Student: The target is the cyclin-dependent kinases regulatory subunit from Sauria, and the site is a set of strands with their adjoining loops. The binder is an antibody Fv.

Target: MAHKQIYYSDKYDDEEFEYRHVMLPKDIAKLVPKTHLMSESEWRNLGVQQSQGWVHYMIHEPEPHILLFRRPLPKKPEK

Starting design: VH: QVQLVQSGAEVKKPGASVKVSCKASGYSLAGDFINWVRQAPGQGLEWMGDILIASGYTQYDKKFQGRVTMTRDTSISTAYMELSRLRSDDTAVYYCAREDLRPYSGLAFDVWGQGTTVTVSS VL: DIQMTQSPSFLSASVGDRVTITCRASQGIKNNLAWYQQKPEKAPKRLIYANKPSNSGVPSRFSGSGSGTEFTLTISSLQPEDFATYYCQQAKSSPRTFGQGTKLEIK

Folding the sequences together gives this model.
Amino acid sequence: MAHKQIYYSDKYDDEEFEYRHVMLPKDIAKLVPKTHLMSESEWRNLGVQQSQGWVHYMIHEPEPHILLFRRPLPKKPEK
Amino acid sequence: QVQLVQSGAEVKKPGASVKVSCKASGYSLAGDFINWVRQAPGQGLEWMGDILIASGYTQYDKKFQGRVTMTRDTSISTAYMELSRLRSDDTAVYYCAREDLRPYSGLAFDVWGQGTTVTVSS
Amino acid sequence: DIQMTQSPSFLSASVGDRVTITCRASQGIKNNLAWYQQKPEKAPKRLIYANKPSNSGVPSRFSGSGSGTEFTLTISSLQPEDFATYYCQQAKSSPRTFGQGTKLEIK
């Protein structure tokens, strides 16, 4: 059975972004829009709790209860 | 260089189990969906299931439910597929494959392991 | 489950020919379709996803089209290295499903 609570993956990154996956319980997953990527207020209204800057950047159509998030990495000072 | 490197060929008797490994080389699996696909001799591609590495969450095709287990060990960037109660018609090449999670990818499999031949014979 | 049906299953053609392979889904999949090329004794390679060539070196002679339930892969001028088996795959829902394959032989 899927969890009764929201699961937050560890973060991983590439050269530009850090990424995280958030897995929703089935009851909450039914409320995920199928037509657009969610705004911050929309996914916070579903109960997702994470720091600022995360963007719902892609819908995983075969497993839509798994939310794909990314945010820009902090740029390091040059020189 | 990004690669998925699979364990070597296996010969098994009916009723046994096989566990195939799939190790990331040149990168970490941390955020990947790893899919397992098999191909019987002279036949097409058959999806078996996938695993989300970050959480260990799995989905299996109903055909394999109850016989297949997909796992991972994040400390060595390795995914595993175990198939139990083997039959002769499980003879196939077993592939692991990574989903492309870029926004315009269509979730297609962009990196494939070289394949692991499993032969089931008496 | 969404069934994928390819046609033809077998195709023989000459170098320089234009060839077309079709793939039909049993229900609508929007543009959630990929095409793979597989040479004998090798793993498949991705050619096209979301009806667009991948950005990683797919020759321009390969193109995909279609949406909904019917899709085509076109090779505009067949080359000797294009001898392979071609598979479509839907990525709309689990389980992921493949077409049965089209074996392309060069005369």

How should I read the comparisons?

Tutor: Structures and binding outcomes alike are computed, not measured. H: and L: mark the binder's heavy and light chains, numbered sequentially along each, and unprefixed residues are the target's. Its strands present Tyr19, His21, Ile66 and Leu68, flanked by Tyr12, Asp14 and a loop carrying Tyr57, Met58, His60, Glu61, Pro62 and Glu63.

Student: True or false: H:Phe33Tyr would cost the starting design some binding.

Tutor: True, binding is predicted to fall, so phenylalanine stays. This CDR-H1 ring rests against His60, Ile66 and Leu68. An added hydroxyl may suit that largely nonpolar patch poorly, but the candidate has no reliable pose to confirm it.

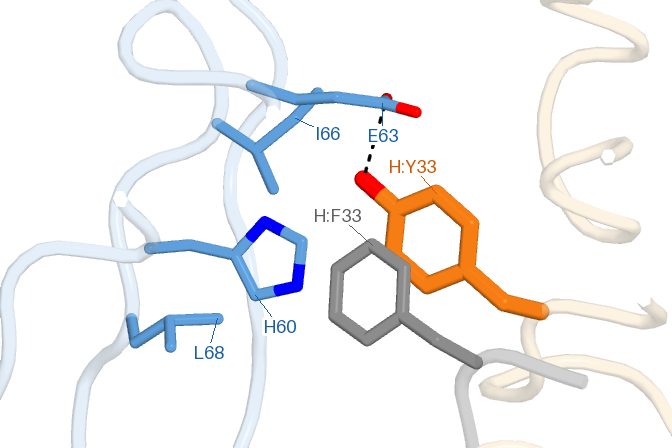
H:Phe33Tyr beside His60, Glu63, Ile66 and Leu68, with the old side chain gray, the new orange and target residues blue. Here and below, any dashes link polar atoms that lie close in one sampled model; a bond that most other predictions lack is treated as absent in the text.

Student: Can H:Ser28Thr with H:Pro103Ser be regarded as beneficial?

Tutor: Yes, the pair is predicted to help, giving the best design so far. Position H:28 makes no lasting contact either way. In CDR-H3, proline lies against Tyr57, whereas serine only grazes Met58. Contacts shift elsewhere, with H:Ala54 reaching Tyr12 and H:Gln59 hydrogen bonding to Glu63. Removing proline may let the loop resettle, though neither edit is isolated.

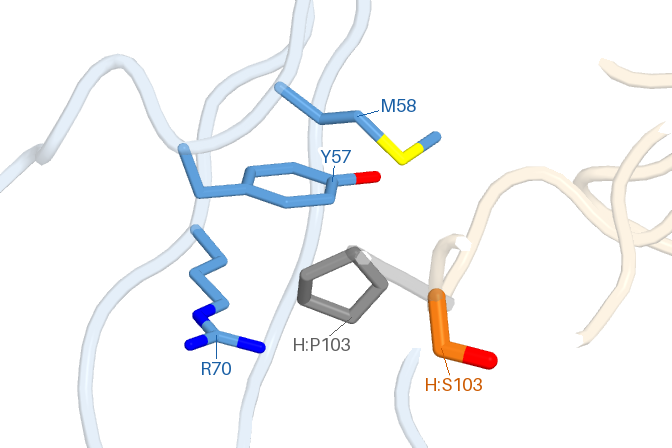
H:Pro103Ser near Tyr57, Met58 and Arg70.

Student: What follows from H:Ser103Pro with L:Arg96His?

Tutor: Decline, and the predicted drop is large. The candidate cannot be placed reliably. Proline returns, and CDR-L3 loses an arginine that hydrogen bonds to His60 and leans on Pro62. Histidine may be too short to replace it, but either edit could contribute.

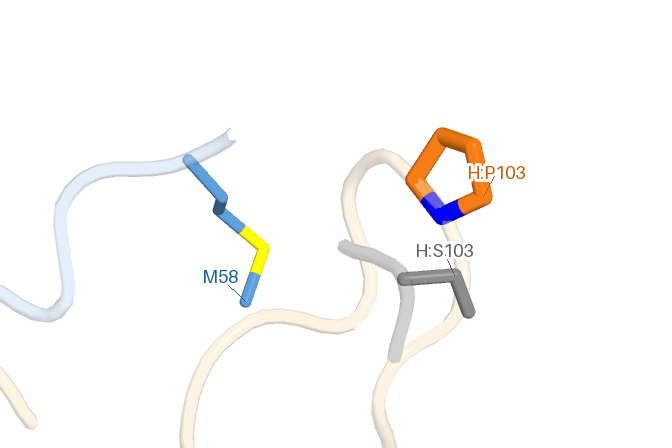
H:Ser103Pro near Met58, overlaid on the earlier pose.

Student: Would H:Leu52Gly with H:Leu101Arg make a stronger or weaker binder?

Tutor: Far weaker in the prediction, with no dependable pose. H:Leu52 in CDR-H2 covers His21 and Ile66, while H:Leu101 in CDR-H3 covers His60 and Leu68. Removing one side chain and charging the other probably spoils this nonpolar packing.

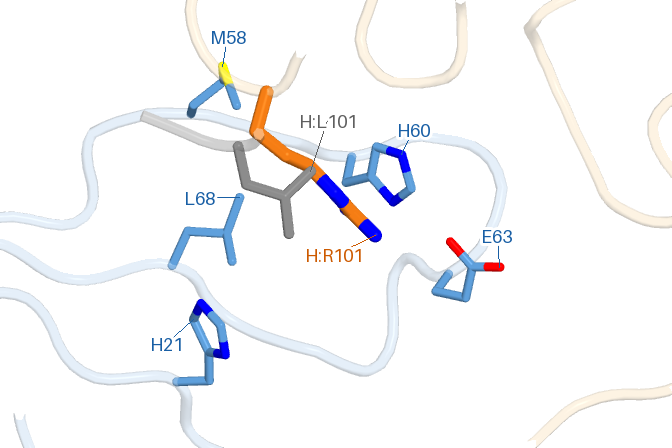
H:Leu101Arg near His21, His60 and Leu68, overlaid on the earlier pose.

Student: Is H:Phe33Asn with H:Arg102Tyr a better binder than the best design so far?

Tutor: No, it is predicted to be much poorer. Asparagine removes the ring lying against His60 and Glu63, and tyrosine replaces the CDR-H3 arginine resting on Tyr19. The new placement is uncertain, and the two effects cannot be separated.

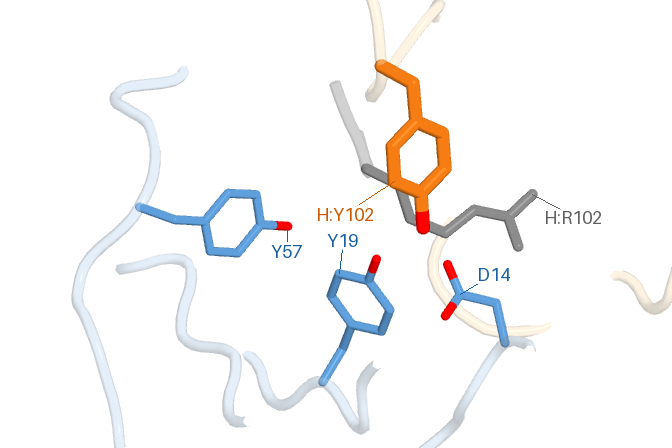
H:Arg102Tyr near Asp14, Tyr19 and Tyr57, overlaid on the earlier pose.

Student: Does H:Leu101Lys with H:Tyr104Phe reduce the binder's hold?

Tutor: Yes, the modelled hold is reduced. Phenylalanine keeps tyrosine's contact with Met58. Lysine keeps leucine's packing and backbone hydrogen bond to Tyr57, and adds a bond to His60. However, the bonds from H:Glu99 to His60 and H:Gln59 to Glu63 disappear, so the new bond may come at its neighbours' expense.

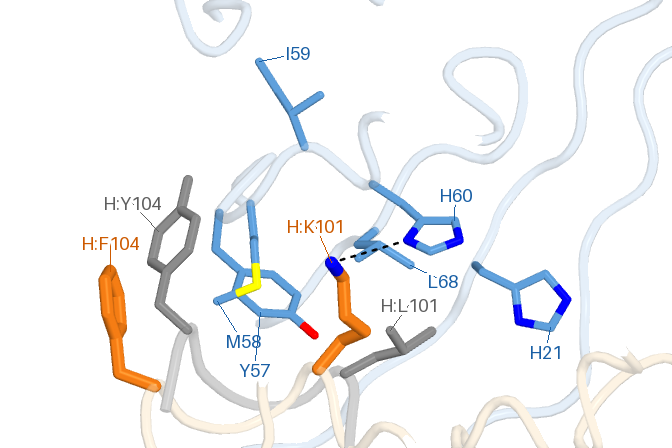
H:Leu101Lys and H:Tyr104Phe near Tyr57, Met58, His60 and Leu68.

Student: True or false: H:Leu107Met with L:Lys92Tyr would cost some binding.

Tutor: False; predicted binding is about the same, and neither edit is kept. Methionine in CDR-H3 touches His60 as well as Met58. Tyrosine in CDR-L3 still meets Glu61 but lacks lysine's salt bridge. A gain and a loss may cancel, or both may matter little.

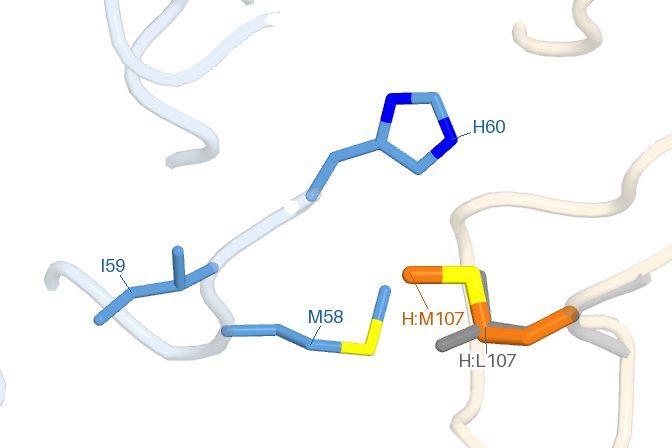
H:Leu107Met beside Met58, Ile59 and His60.

Student: Is H:Arg102Leu beneficial for engaging the target?

Tutor: No, it is predicted to be highly detrimental, leaving no trustworthy pose. This single edit isolates the arginine lying against Tyr19. Leucine is shorter, branched and neutral, which suggests the position needs reach, charge or both.

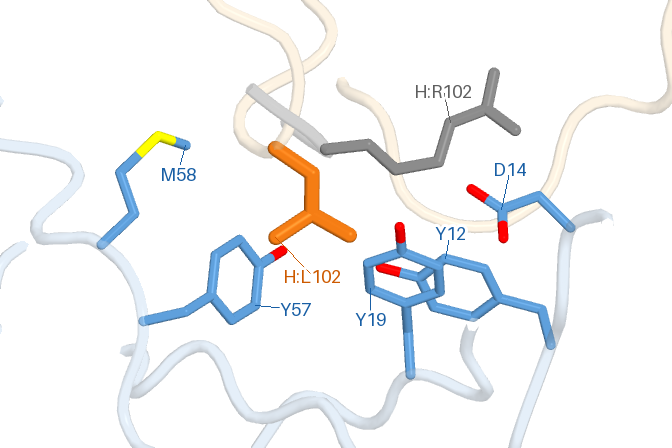
H:Arg102Leu near Tyr12, Asp14 and Tyr19, overlaid on the earlier pose.

Student: What verdict describes H:Leu52Val with H:Arg102Tyr?

Tutor: Decline, a steep one by prediction, with the placement unresolved. Valine may fall short of His21 and Ile66, which leucine reaches. But the arginine against Tyr19 also goes, so valine cannot be judged alone.

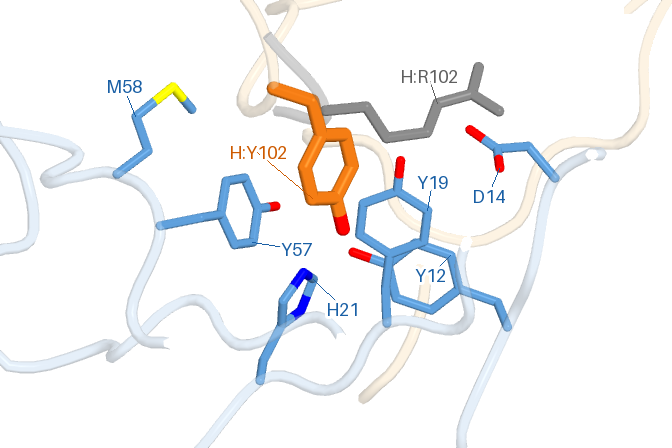
H:Arg102Tyr near Tyr12, Asp14, Tyr19 and His21, overlaid on the earlier pose.

Student: Would you call L:Ala91Val stronger or weaker?

Tutor: Neither; computed binding is comparable, and alanine stays. Both side chains merely brush Pro62 from CDR-L3. Elsewhere, salt bridges form from H:Arg102 to Asp14 and L:Arg96 to Glu63, perhaps offset by lost light-chain hydrogen bonds to His60 and Glu63.

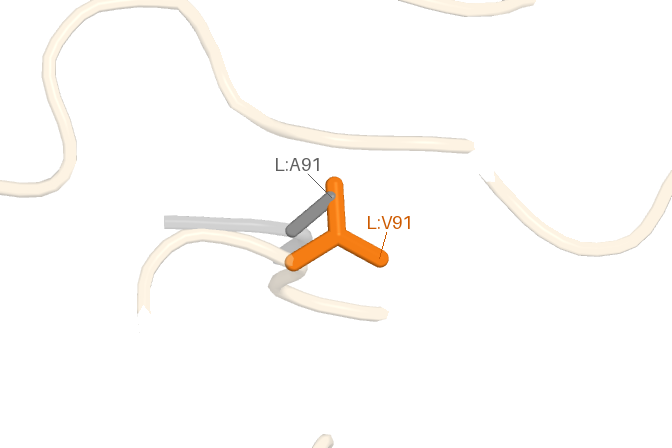
L:Ala91Val, with no target residue near enough to draw.

Student: Does H:Ser103Ile make a better binder than the best design so far?

Tutor: Yes, it is the better binder in the prediction and is carried forward. Isoleucine only grazes Met58, as serine does, so its own contacts don't explain the gain. Neighbouring H:Arg102 gains a salt bridge to Asp14, possibly through a shift in the loop, although that bridge also appears in the previous candidate without a net benefit.

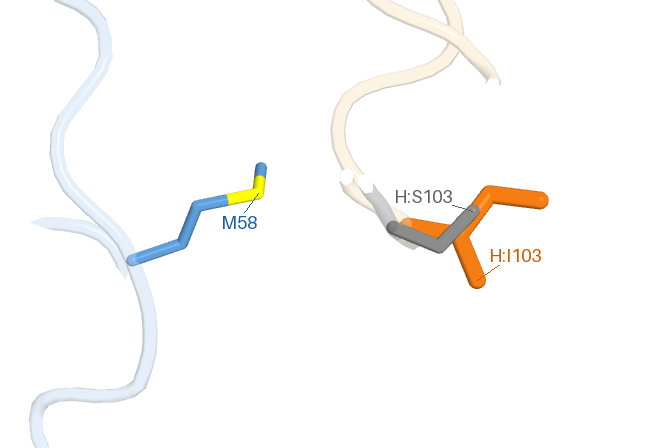
H:Ser103Ile beside Met58.

Student: Does H:Phe33Trp with H:Glu99Arg loosen the hold?

Tutor: Yes, the predicted hold is reduced. Arginine in CDR-H3 trades glutamate's hydrogen bond to His60 for a salt bridge to Glu63, while tryptophan bonds to His60. Meanwhile H:Leu52 leaves Ile66, H:Leu107 leaves Met58, and L:Arg96 loses its bond to His60. Two larger side chains may crowd their neighbours out of place.

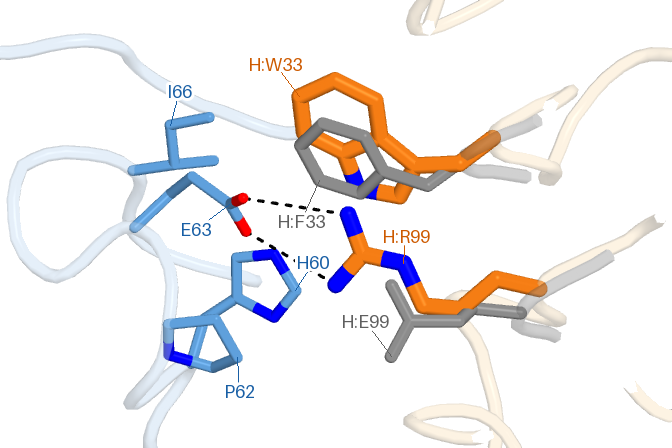
H:Phe33Trp and H:Glu99Arg near His60, Pro62, Glu63 and Ile66.

Student: True or false: H:Arg102Met with L:Asn32His would cost some binding.

Tutor: True, a large loss is predicted. Histidine in CDR-L1 sits more closely against Glu61. Methionine retains the packing against Tyr12 and Tyr19 and adds a backbone hydrogen bond to Tyr19, but cannot form the Asp14 salt bridge. Together with the leucine result, that points to the missing charge, though histidine may contribute.

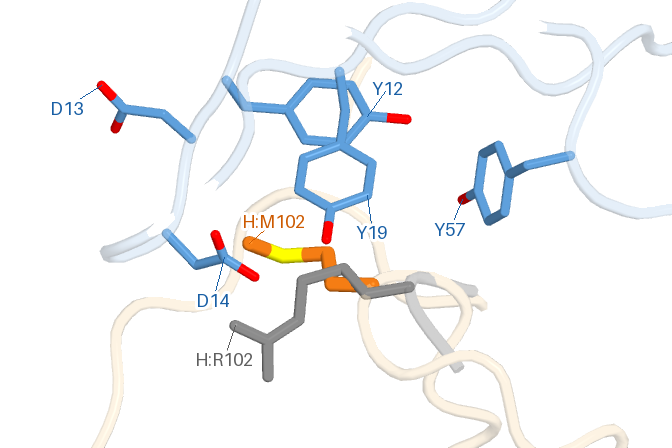
H:Arg102Met near Tyr12, Asp14 and Tyr19.

Student: Can H:Asp50Asn with L:Asn32Leu be considered beneficial?

Tutor: Yes, a benefit is predicted, and this becomes the best design so far. The CDR-H2 aspartate puts a negative charge near Glu63, and neutral asparagine plausibly relieves the repulsion. Leucine settles against Glu61, which L:Asn32 hardly reaches, and L:Lys30 adds packing there. Either edit could be responsible.

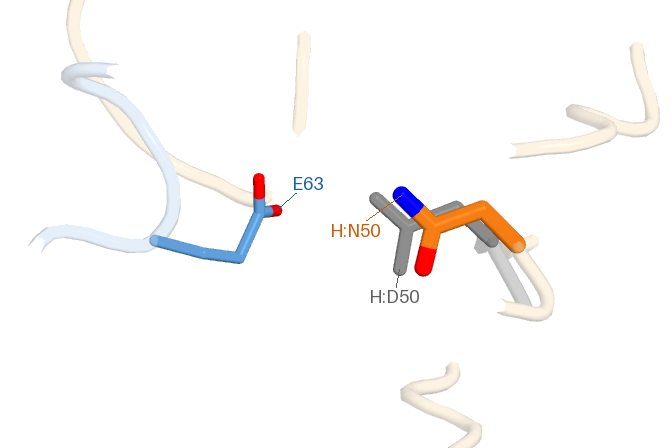
H:Asp50Asn beside Glu63.

Student: Describe the consequence of H:Arg102Trp with L:Ala91Val.

Tutor: Decline, predicted to be severe, with no credible pose. L:Ala91 only skims Glu61 and Pro62, and valine alone makes little difference in an earlier candidate. The likelier cause is tryptophan, which cannot reproduce arginine's pairing with Asp14.

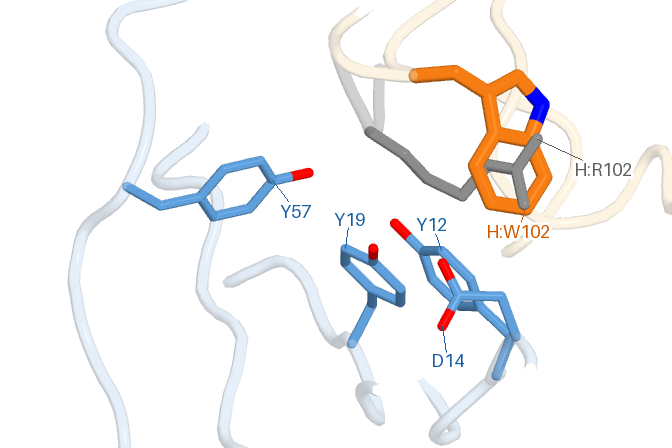
H:Arg102Trp near Tyr12, Asp14 and Tyr19, overlaid on the earlier pose.

Student: With L:Ser94Gly, is the binder stronger or weaker?

Tutor: Neither; expected binding is comparable, so serine stays. Glycine gives up this CDR-L3 position's hydrogen bond to Glu63 and just brushes Pro62, suggesting that the bond adds little.

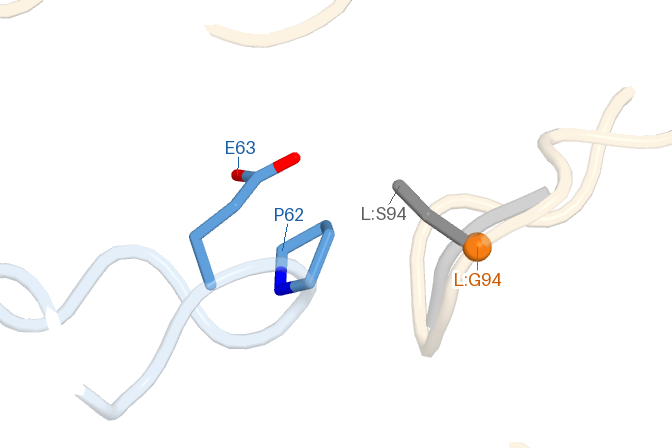
L:Ser94Gly near Pro62 and Glu63.

Student: Which design is best overall?

Tutor: The one carrying H:Ser28Thr, H:Asp50Asn, H:Pro103Ile and L:Asn32Leu, which is predicted to bind far better than the start, with a confidently modelled interface.

Its sequence: VH: QVQLVQSGAEVKKPGASVKVSCKASGYTLAGDFINWVRQAPGQGLEWMGNILIASGYTQYDKKFQGRVTMTRDTSISTAYMELSRLRSDDTAVYYCAREDLRIYSGLAFDVWGQGTTVTVSS VL: DIQMTQSPSFLSASVGDRVTITCRASQGIKNLLAWYQQKPEKAPKRLIYANKPSNSGVPSRFSGSGSGTEFTLTISSLQPEDFATYYCQQAKSSPRTFGQGTKLEIK

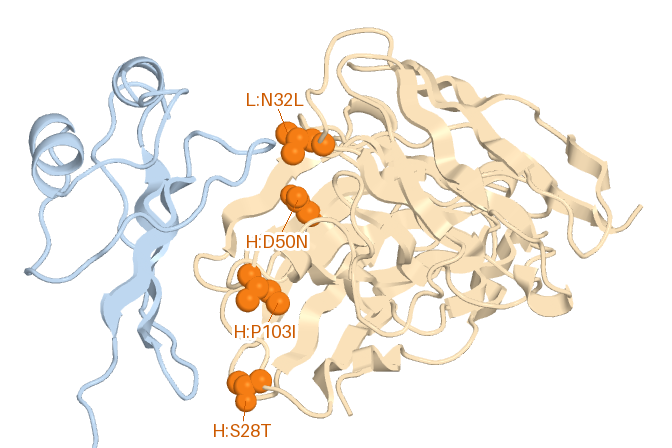
The final complex, with the target pale blue, the binder pale orange and side chains that differ from the start as orange spheres.

Student: What does this target want from a binder?

Tutor: The predictions favor nonpolar side chains over His21, His60, Ile66 and Leu68, supplied by H:Phe33, H:Leu52 and H:Leu101, although the leucines are only tested in paired edits. Most clearly, they favor the long, positive H:Arg102 against Tyr12, Tyr19 and Asp14, since every candidate replacing it fares far worse. Next door, at H:103, isoleucine is preferred to serine, and probably to proline.

Around the acidic loop, they favor keeping the hydrogen bonds from H:Glu99 and L:Arg96 to His60, and combining a neutral H:50 near Glu63 with leucine at L:32 against Glu61. They argue against shrinking or adding polarity to the nonpolar contacts, and against bulky or charged replacements that gain one bond while displacing several established contacts.